Target, a DUF2690 domain-containing protein from Streptomyces: MGVLVVIAGAFYLTGGGGDDEARGGTKSPTPTAGTNQELPPGVKCSGDSCTGKDAENMGCSGDLVTTAETATVGTTVVEVRYSETCKAAWGRITQAAQGDEVQVSAGKAKQSGSITATGDTIAYTPMVAVKNAADAKACAILASGDQGCTE

Starting design, a 94-residue minibinder: NRRQRRFREFFNNYGQGGLDPDEFLAALERGDLSPEERRALRAKLIKHGERVLRRIRERLRAARRQGRRKAARRYARLLREFRDLYEYFLAQLD

The two are predicted to dock like this:
């Protein structure tokens, strides 16, 4: 258990959402002033506090992530990944190659990621805050120049 | 196959930036890996599989600290399931 988990537990968190499986359950509490709510196990951000953060490090992936939208660009798959618990989304590409890029956007917010190492086939972006899964779009921009986006 | 589906789900969700489970399963199904390729694939599975185990354990510990019994039982089950899958696929690369 890391220092960040202890710090998050010390500030505003008592109780949390339901004790059941996270999918379709009560939303993660927002860590705002005057609120004594605890984020679900392993979750370290919600909403705006997730902006620019890594979804795996913040605990927004795992059993808390869904794929909201998917598209293909050639053989590369681009996805919008969404966490209702974190109120955040990010973009991911798979079956990709060195030099390929993924971008996620929600309104004016944008985040990007790329495959830099030879032999790597996956990249994902940092998170953007969203109210709904439909608020986000992800685009793949391939080294070939081909590009495409989710709807 | 259910084992392959769950393998994909674990790596796509708990280790989404590391091992590509479709690429891994395709390589294993071809069965024509050189000894060097087999060692490299095994090393990759170990690196990213240990990361997945660590992430599930972290959630289990957090659920226990928070007194969330149903969540703790769920993460304990997920941990056992992934450990079994991880060991199964490691054995295919021995």
């Amino acid at each position: 258990m890391g220092v960040l988990v202890v710090i998050a537990g010390a500030f505003y968190l008592t109780g949390g959402g339901g004790d059941d499986e996270a999918r379709g359950g009560t939303k993660s509490p927002t860590p705002t002033a005057g609120t004594n709510q605890e984020l679900p196990p392993g979750v370290k951000c919600s909403g705006d506090s997730c902006t620019g953060k890594d979804a795996e490090n913040m605990g927004c992936s795992g059993d808390l992530v869904t794929t909201a939208e998917t598209a293909t660009v050639g053989t590369t798959v681009v996805e919008v990944r969404y966490s209702e618990t974190c109120k955040a989304a990010w973009g991911r590409i798979t079956q990709a190659a060195q030099g390929d890029e993924v971008q996620v956007s929600a309104g004016k917010a944008k985040q990007s990621g790329s495959i830099t190492a030879t032999g790597d086939t996956i990249a994902y972006t940092p998170m953007v805050a969203v109210k709904n899964a439909a608020d986000a779009k992800a685009c793949a921009i391939l080294a070939s120049g081909d590009q495409g986006c989710t709807e | 196959n259910r084992r392959q589906r769950r393998f994909r789900e674990f790596f796509n969700n708990y280790g989404q930036g590391g091992l590509d489970p479709d690429e891994f399963l395709a390589a294993l199904e071809r069965g024509d890996l050189s000894p060097e390729e087999r060692r490299a694939l095994r090393a990759k599975l170990i690196k990213h599989g240990e990361r997945v185990l660590r992430r599930i354990r972290e959630r289990l510990r957090a659920a226990r600290r928070q007194g969330r019994r149903k969540a703790a039982r769920r993460y304990a089950r997920l941990l056992r399931e992934f450990r079994d899958l991880y060991e199964y696929f490691l054995a295919q690369l021995d």

The site on the target combines a strand surface (Arg81, Trp90, Arg92, Tyr124), the helical residue Glu56, and loops that include Glu38 to Gly42, Gly59 to Val65, and Thr121 and Ile122. Every structure and binding outcome described here is a computational prediction, not a measurement.

Substitutions are always in the binder. Each variant is built from and compared with the incumbent, the best design so far, which is initially the starting design.

## Variant 1

Asn12Ser+Gln16Arg alters helix 1 and the following loop. Asn12 hydrogen-bonds to target Arg81 and Arg92, while Gln16 nestles among target Glu56, Trp90, Arg92 and Tyr124. In this variant, the predicted interaction is greatly weakened. No reliable binding mode emerges, perhaps because Arg16 brings bulk and positive charge close to target Arg92.

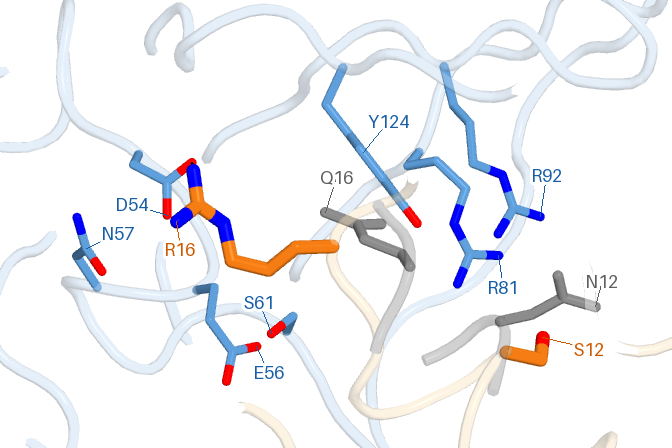
Asn12Ser+Gln16Arg near target Glu56, Arg81 and Arg92, with old side chains gray, new ones orange and target residues blue. Here and below, any dashes link polar atoms that lie close in one sampled model; the discussion ignores those that don't recur across predictions.

## Variant 2

Lys44Arg+Lys70Tyr replaces a helix 3 lysine that grazes target Gly119 and a helix 4 lysine that lies against target Asp19. Its computed effect is to reduce binding. Arg44 only brushes target Asp120, Tyr70 finds no lasting partner, and the binder shifts. Removing a positive charge beside an aspartate may contribute.

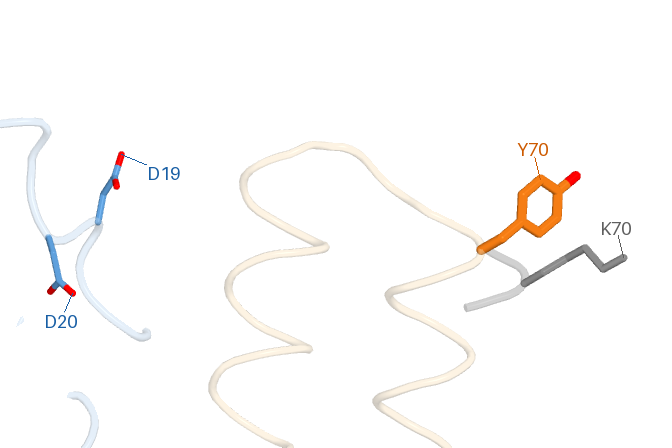
Lys70Tyr with target Asp19 and Asp20.

## Variant 3

In Gln66Arg+Tyr75His, the original Gln66 (helix 3) touches target Glu38 and Pro41 and hydrogen-bonds to the Leu39 backbone; Tyr75 (helix 4) packs against and hydrogen-bonds to target Asp63. The pair is predicted to reduce affinity sharply. Arg66 gains a salt bridge to target Glu38, but His75 and binder Tyr14 both lose their bonds to the Asp63 side chain. The shorter histidine probably cannot reach as the tyrosine hydroxyl does.

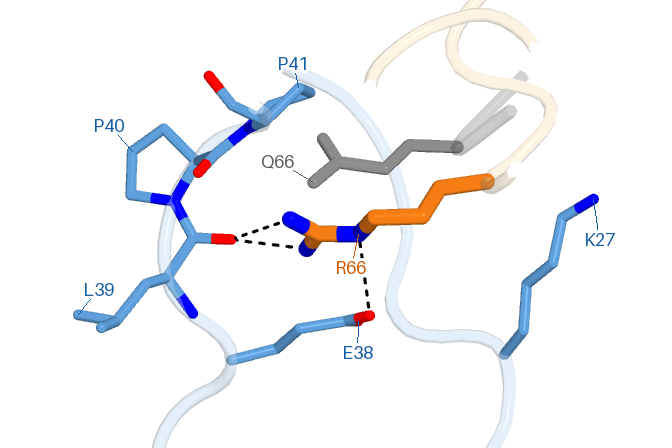
Gln66Arg with target Glu38, Leu39, Pro40 and Pro41.

## Variant 4

Asn12Val+Gln16Lys changes the residues that hydrogen-bond to target Arg81 and Arg92 and, for Gln16, to Glu56 and Trp90. The model leaves this binder far less able to bind, with no well-defined placement. Valine has no polar side chain, and lysine cannot both donate and accept hydrogen bonds as an amide does; either loss could matter.

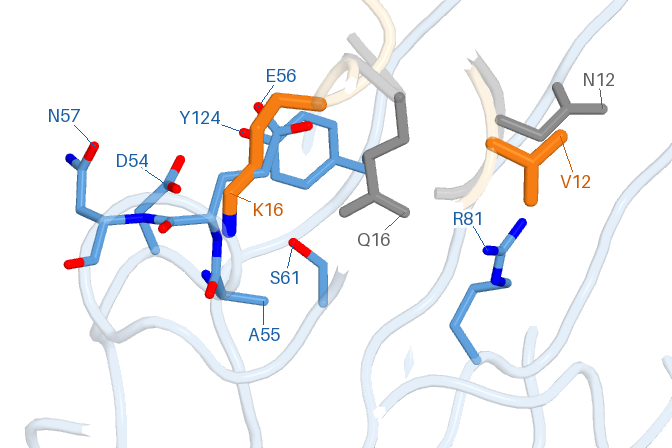
Asn12Val+Gln16Lys overlaid on the incumbent's pose, near target Glu56, Arg81 and Tyr124.

## Variant 5

Asn12Tyr+Asp20Arg replaces the asparagine facing target Arg81 and Arg92, and a loop aspartate resting on target Ile122. It is expected to weaken the complex severely. The binder has no dependable position, possibly because both larger side chains crowd the site, where Arg20 also adds positive charge.

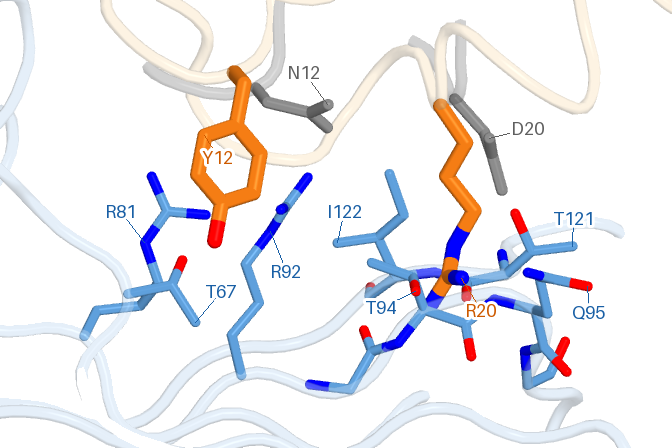
Asn12Tyr+Asp20Arg overlaid on the incumbent's pose, near target Arg81, Arg92 and Ile122.

## Variant 6

Arg65Tyr+Arg74Lys changes a helix 3 residue with no regular target partner and a helix 4 residue salt-bridged to target Asp63. The variant behaves computationally as about equal to the incumbent, and is not carried forward. Tyr65 stays out of the interface and Lys74 keeps the bridge, suggesting that either cation serves here.

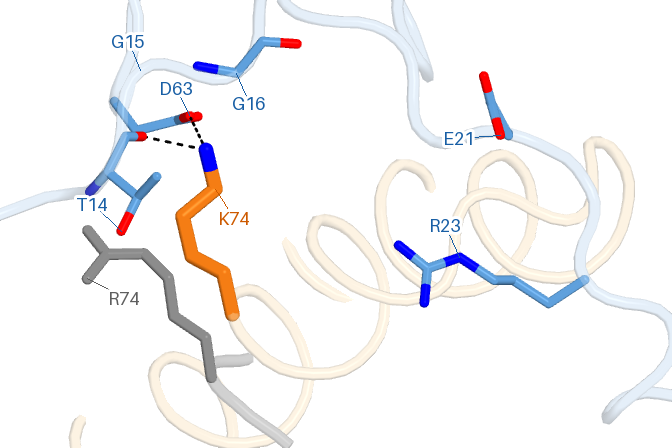
Arg74Lys with target Asp63 and Glu21.

## Variant 7

Leu19Met+Ala62Lys affects a loop leucine in slight contact with target Ile122 and a helix 3 alanine packed against target Pro41. The modelled interaction is much weaker, and the docking is uncertain. A long, charged lysine may fit poorly where a methyl group meets the proline ring, although Met19 is not tested separately.

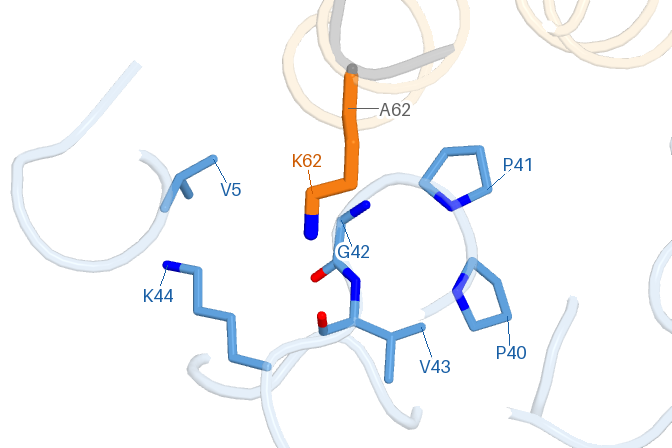
Ala62Lys overlaid on the incumbent's pose, beside target Pro40, Pro41 and Gly42.

## Variant 8

Gln66Asp+Arg68Met replaces Gln66 and the nearby loop residue Arg68, which both touch target Pro41 and hydrogen-bond to the Leu39 backbone. The predicted effect is a large reduction in binding. Met68 still meets the proline, but Asp66 disengages and the binder moves. Neither new side chain can donate a hydrogen bond, and target Glu38 may repel the aspartate.

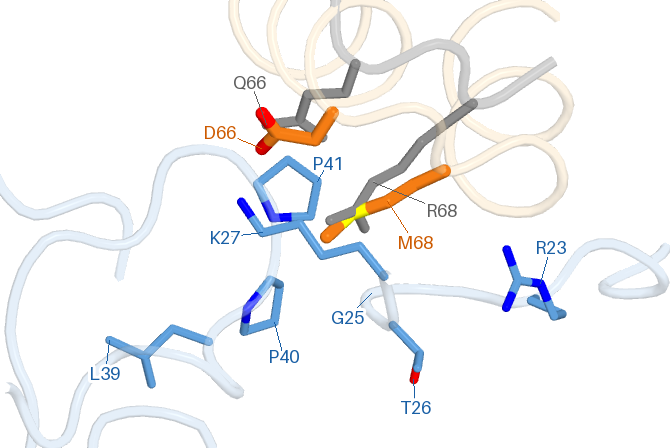
Gln66Asp+Arg68Met with target Leu39, Pro40 and Pro41.

## Variant 9

Gly15Tyr+Tyr75His alters a loop glycine whose backbone hydrogen-bonds to target Glu56, and the tyrosine bonded to target Asp63. Affinity is predicted to fall steeply. Tyr15 packs on Glu56 without the backbone bond, His75 hardly reaches Asp63, and binder Tyr14 loses its bonds to that aspartate as the pose changes. The loop may need glycine's flexibility, but His75 could also be responsible.

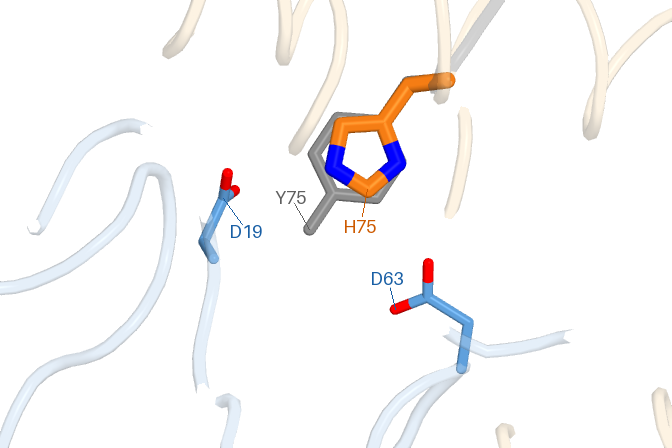
Tyr75His with target Asp19 and Asp63, the incumbent overlaid on the new pose.

## Variant 10

Gln66Arg+Arg68Asp changes both residues bonded to the target Leu39 backbone. The resulting binder is expected to be much less able to bind. Arg66 keeps its bond, whereas Asp68 only packs on target Pro41, and the binder is displaced. A carboxylate plausibly makes a poor substitute for a hydrogen-bond donor near this acidic stretch.

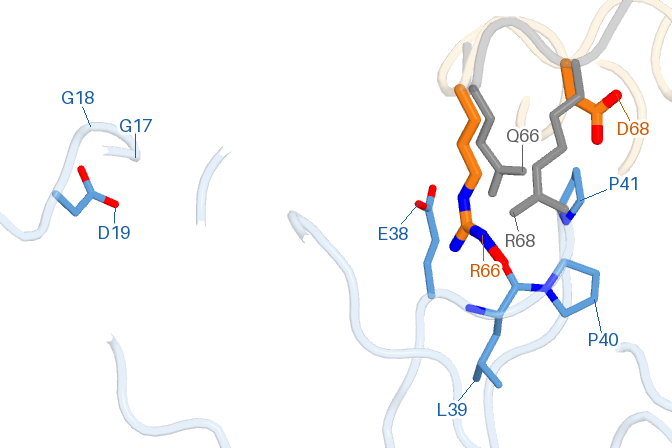
Gln66Arg+Arg68Asp with target Glu38, Leu39 and Pro41.

## Variant 11

Gln66Ser+Ala71Asn shortens the glutamine lying along target Glu38 to Pro41 and enlarges a helix 4 alanine that skims Pro41. It is expected to leave the complex essentially unchanged, and the incumbent stays. Ser66 nearly loses touch with the target, while Asn71 packs on the proline. Gln66 thus seems dispensable, at least with Asn71 present.

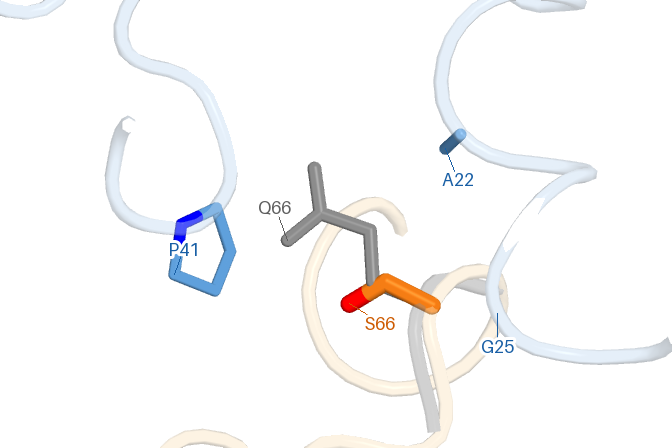
Gln66Ser with target Pro41, the incumbent overlaid on the new pose.

## Variant 12

Asn13Leu+Tyr75His combines loss of the tyrosine at target Asp63 with a change in helix 1, where Asn13 touches target Gly62 and Val65 and hydrogen-bonds to Ser61, Gly62 and Arg81. The variant is modelled as a badly compromised binder with no settled orientation. Leucine cannot reproduce the amide's bond to Arg81, which may compound any cost of His75.

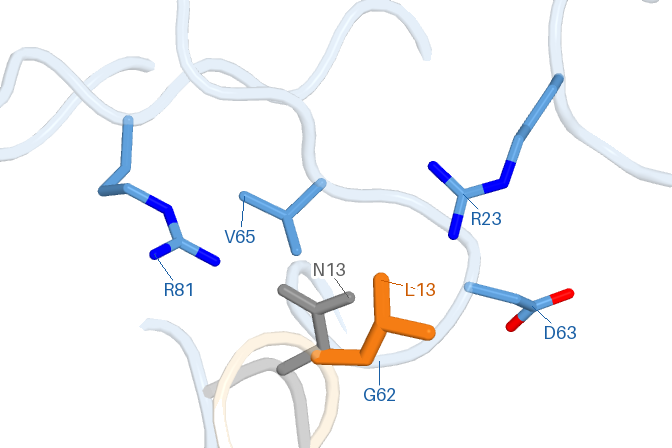
Asn13Leu overlaid on the incumbent's pose, near target Gly62, Val65 and Arg81.

## Variant 13

Ala62Val+Arg68Tyr replaces residues that flank target Pro41, with Arg68 also bonded to the Leu39 backbone. The computed interaction is greatly weakened, and no trustworthy complex forms. Branched valine may crowd the proline, and tyrosine may not reproduce arginine's hydrogen bond.

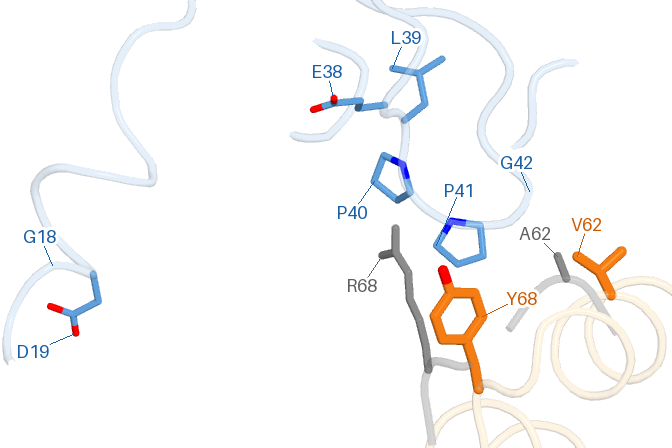
Ala62Val+Arg68Tyr with target Leu39, Pro40 and Pro41.

## Variant 14

Tyr14Asn+Glu23Gln changes the helix 1 tyrosine that covers target Gly62 and hydrogen-bonds to Asp63, along with a helix 2 glutamate at the fringe of target Thr121. The predicted result is a heavy loss of binding, with the placement unresolved. Losing the aromatic face over the glycine is a likelier cause than the peripheral change.

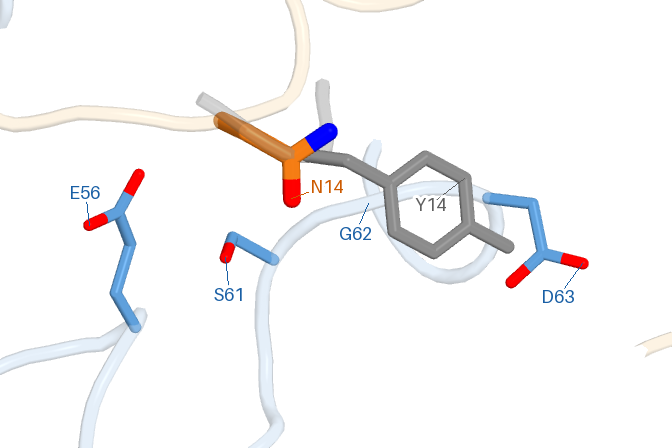
Tyr14Asn with target Ser61, Gly62 and Asp63.

## Variant 15

Gln16Lys+Arg55His replaces the glutamine bonded to target Glu56, Trp90 and Arg92, and a helix 3 arginine salt-bridged to Glu56. Affinity is predicted to drop markedly, and the model finds no convincing arrangement. A cation at position 16 again appears ill-suited, although His55 may share the cost.

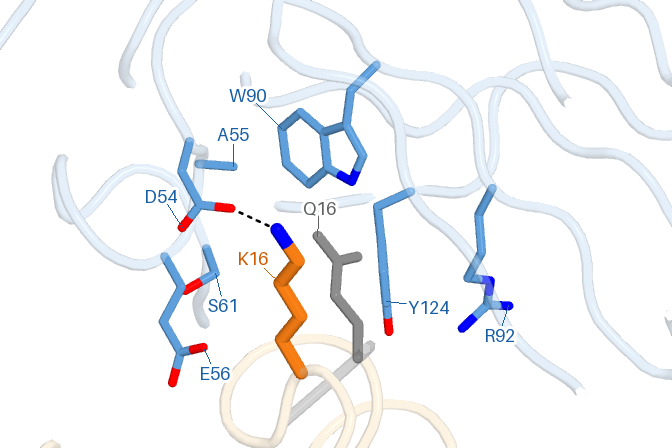
Gln16Lys with target Glu56, Trp90, Arg92 and Tyr124.

## Variant 16

Tyr14Trp+Leu78Phe changes the tyrosine over target Gly62 and Asp63, and a helix 4 leucine that makes no consistent contact. This binder is expected to be better able to bind, and it becomes the incumbent. Trp14 packs on Gly62 and Asp63 without tyrosine's hydrogen bonds, and Phe78 also reaches Asp63. Glycine leaves the backbone exposed to flat rings, so broader aromatic coverage probably helps, though the two contributions cannot be separated.

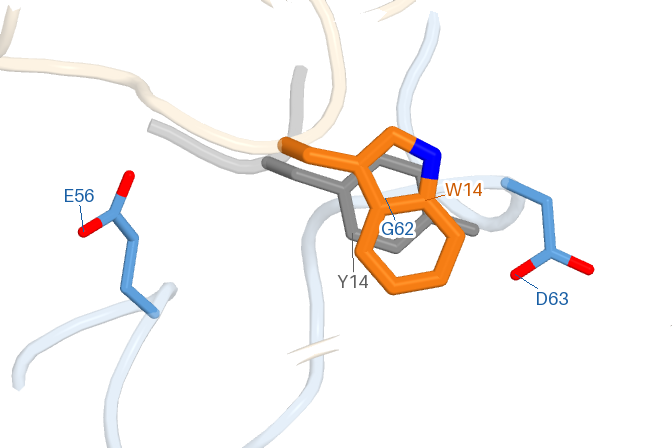
Tyr14Trp with target Glu56, Gly62 and Asp63.

## Variant 17

Arg55Thr+Gln66Trp is made on the new incumbent, where Arg55 packs on target Glu56 and hydrogen-bonds to Asn57, and Gln66 engages target Leu39 and Pro41. It is expected to weaken the complex greatly. Thr55 loses contact, Trp66 retains only the proline, and the shifted binder loses the salt bridge from its Arg59 to target Asp63. Threonine may be too short, or tryptophan too bulky.

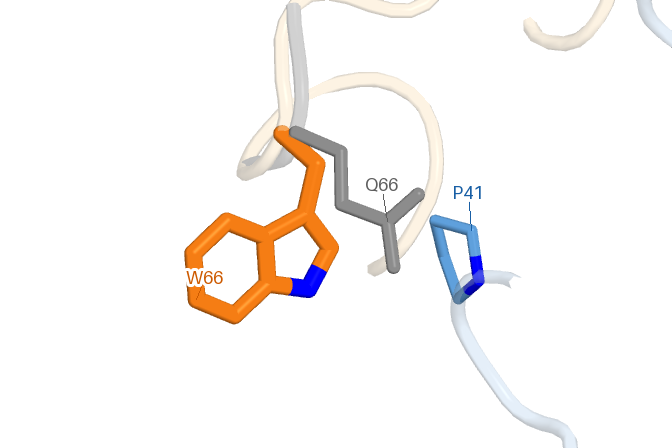
Gln66Trp with target Pro41, the incumbent overlaid on the new pose.

## Variant 18

Arg55Gln+Arg74Lys replaces the arginine beside target Glu56 and Asn57 and the one paired with target Asp63. The variant behaves in the model as an improved binder and becomes the incumbent. Gln55 hydrogen-bonds to target Glu56 and Ser61, while Lys74 keeps the salt bridge. Because Lys74 appeared in the neutral variant 6, the amide is the likelier source of the gain, though it is never tested alone.

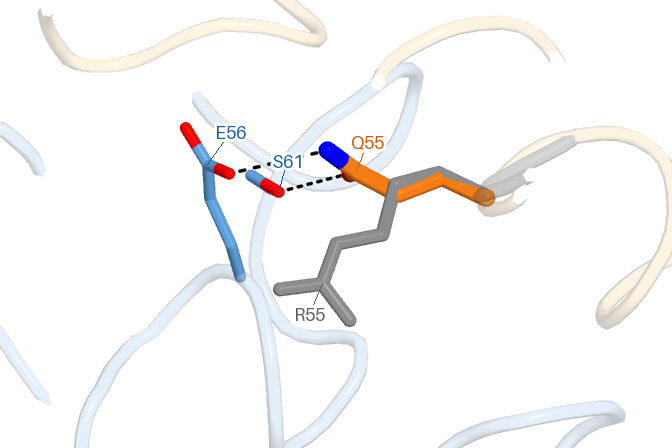
Arg55Gln with target Glu56 and Ser61, the previous incumbent overlaid on the new pose.

## What the target asks of a binder

The best design overall carries Tyr14Trp+Arg55Gln+Arg74Lys+Leu78Phe and is predicted to bind far better than the starting design, with a confidently modelled interface.

Final design: NRRQRRFREFFNNWGQGGLDPDEFLAALERGDLSPEERRALRAKLIKHGERVLRQIRERLRAARRQGRRKAARKYARFLREFRDLYEYFLAQLD

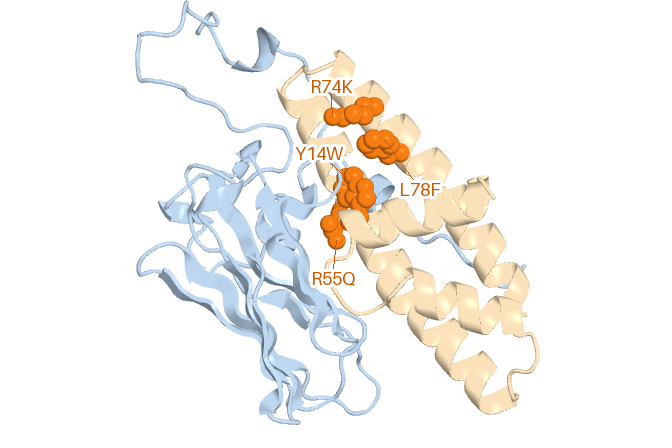
The final complex, with the target pale blue, the binder pale orange and the substituted side chains as orange spheres.

The predictions favor keeping binder Asn12, Asn13 and Gln16, which meet the target's strand surface and Gly62 loop through backbone and amide contacts. Every variant altering them fares much worse, although each carries two substitutions. Near target Glu56 and Ser61, they favor glutamine at binder position 55, with enough reach to hydrogen-bond to both.

Around target Gly62 and Asp63, the preferred binder residues are aromatic and basic: tryptophan at 14, phenylalanine at 78, the hydroxyl-bearing Tyr75, and cations at 59 and 74 to pair with the aspartate. At target Pro41, the models favor small binder residues at 62 and 63 and retention of Arg68, with more latitude at 66.

The predictions argue against cations at 16, a small side chain at 14, histidine at 75, bulk at 62 and new acidic residues facing the target's Glu38 loop. An added salt bridge at the edge does not appear to repay lost contacts around target Asp63.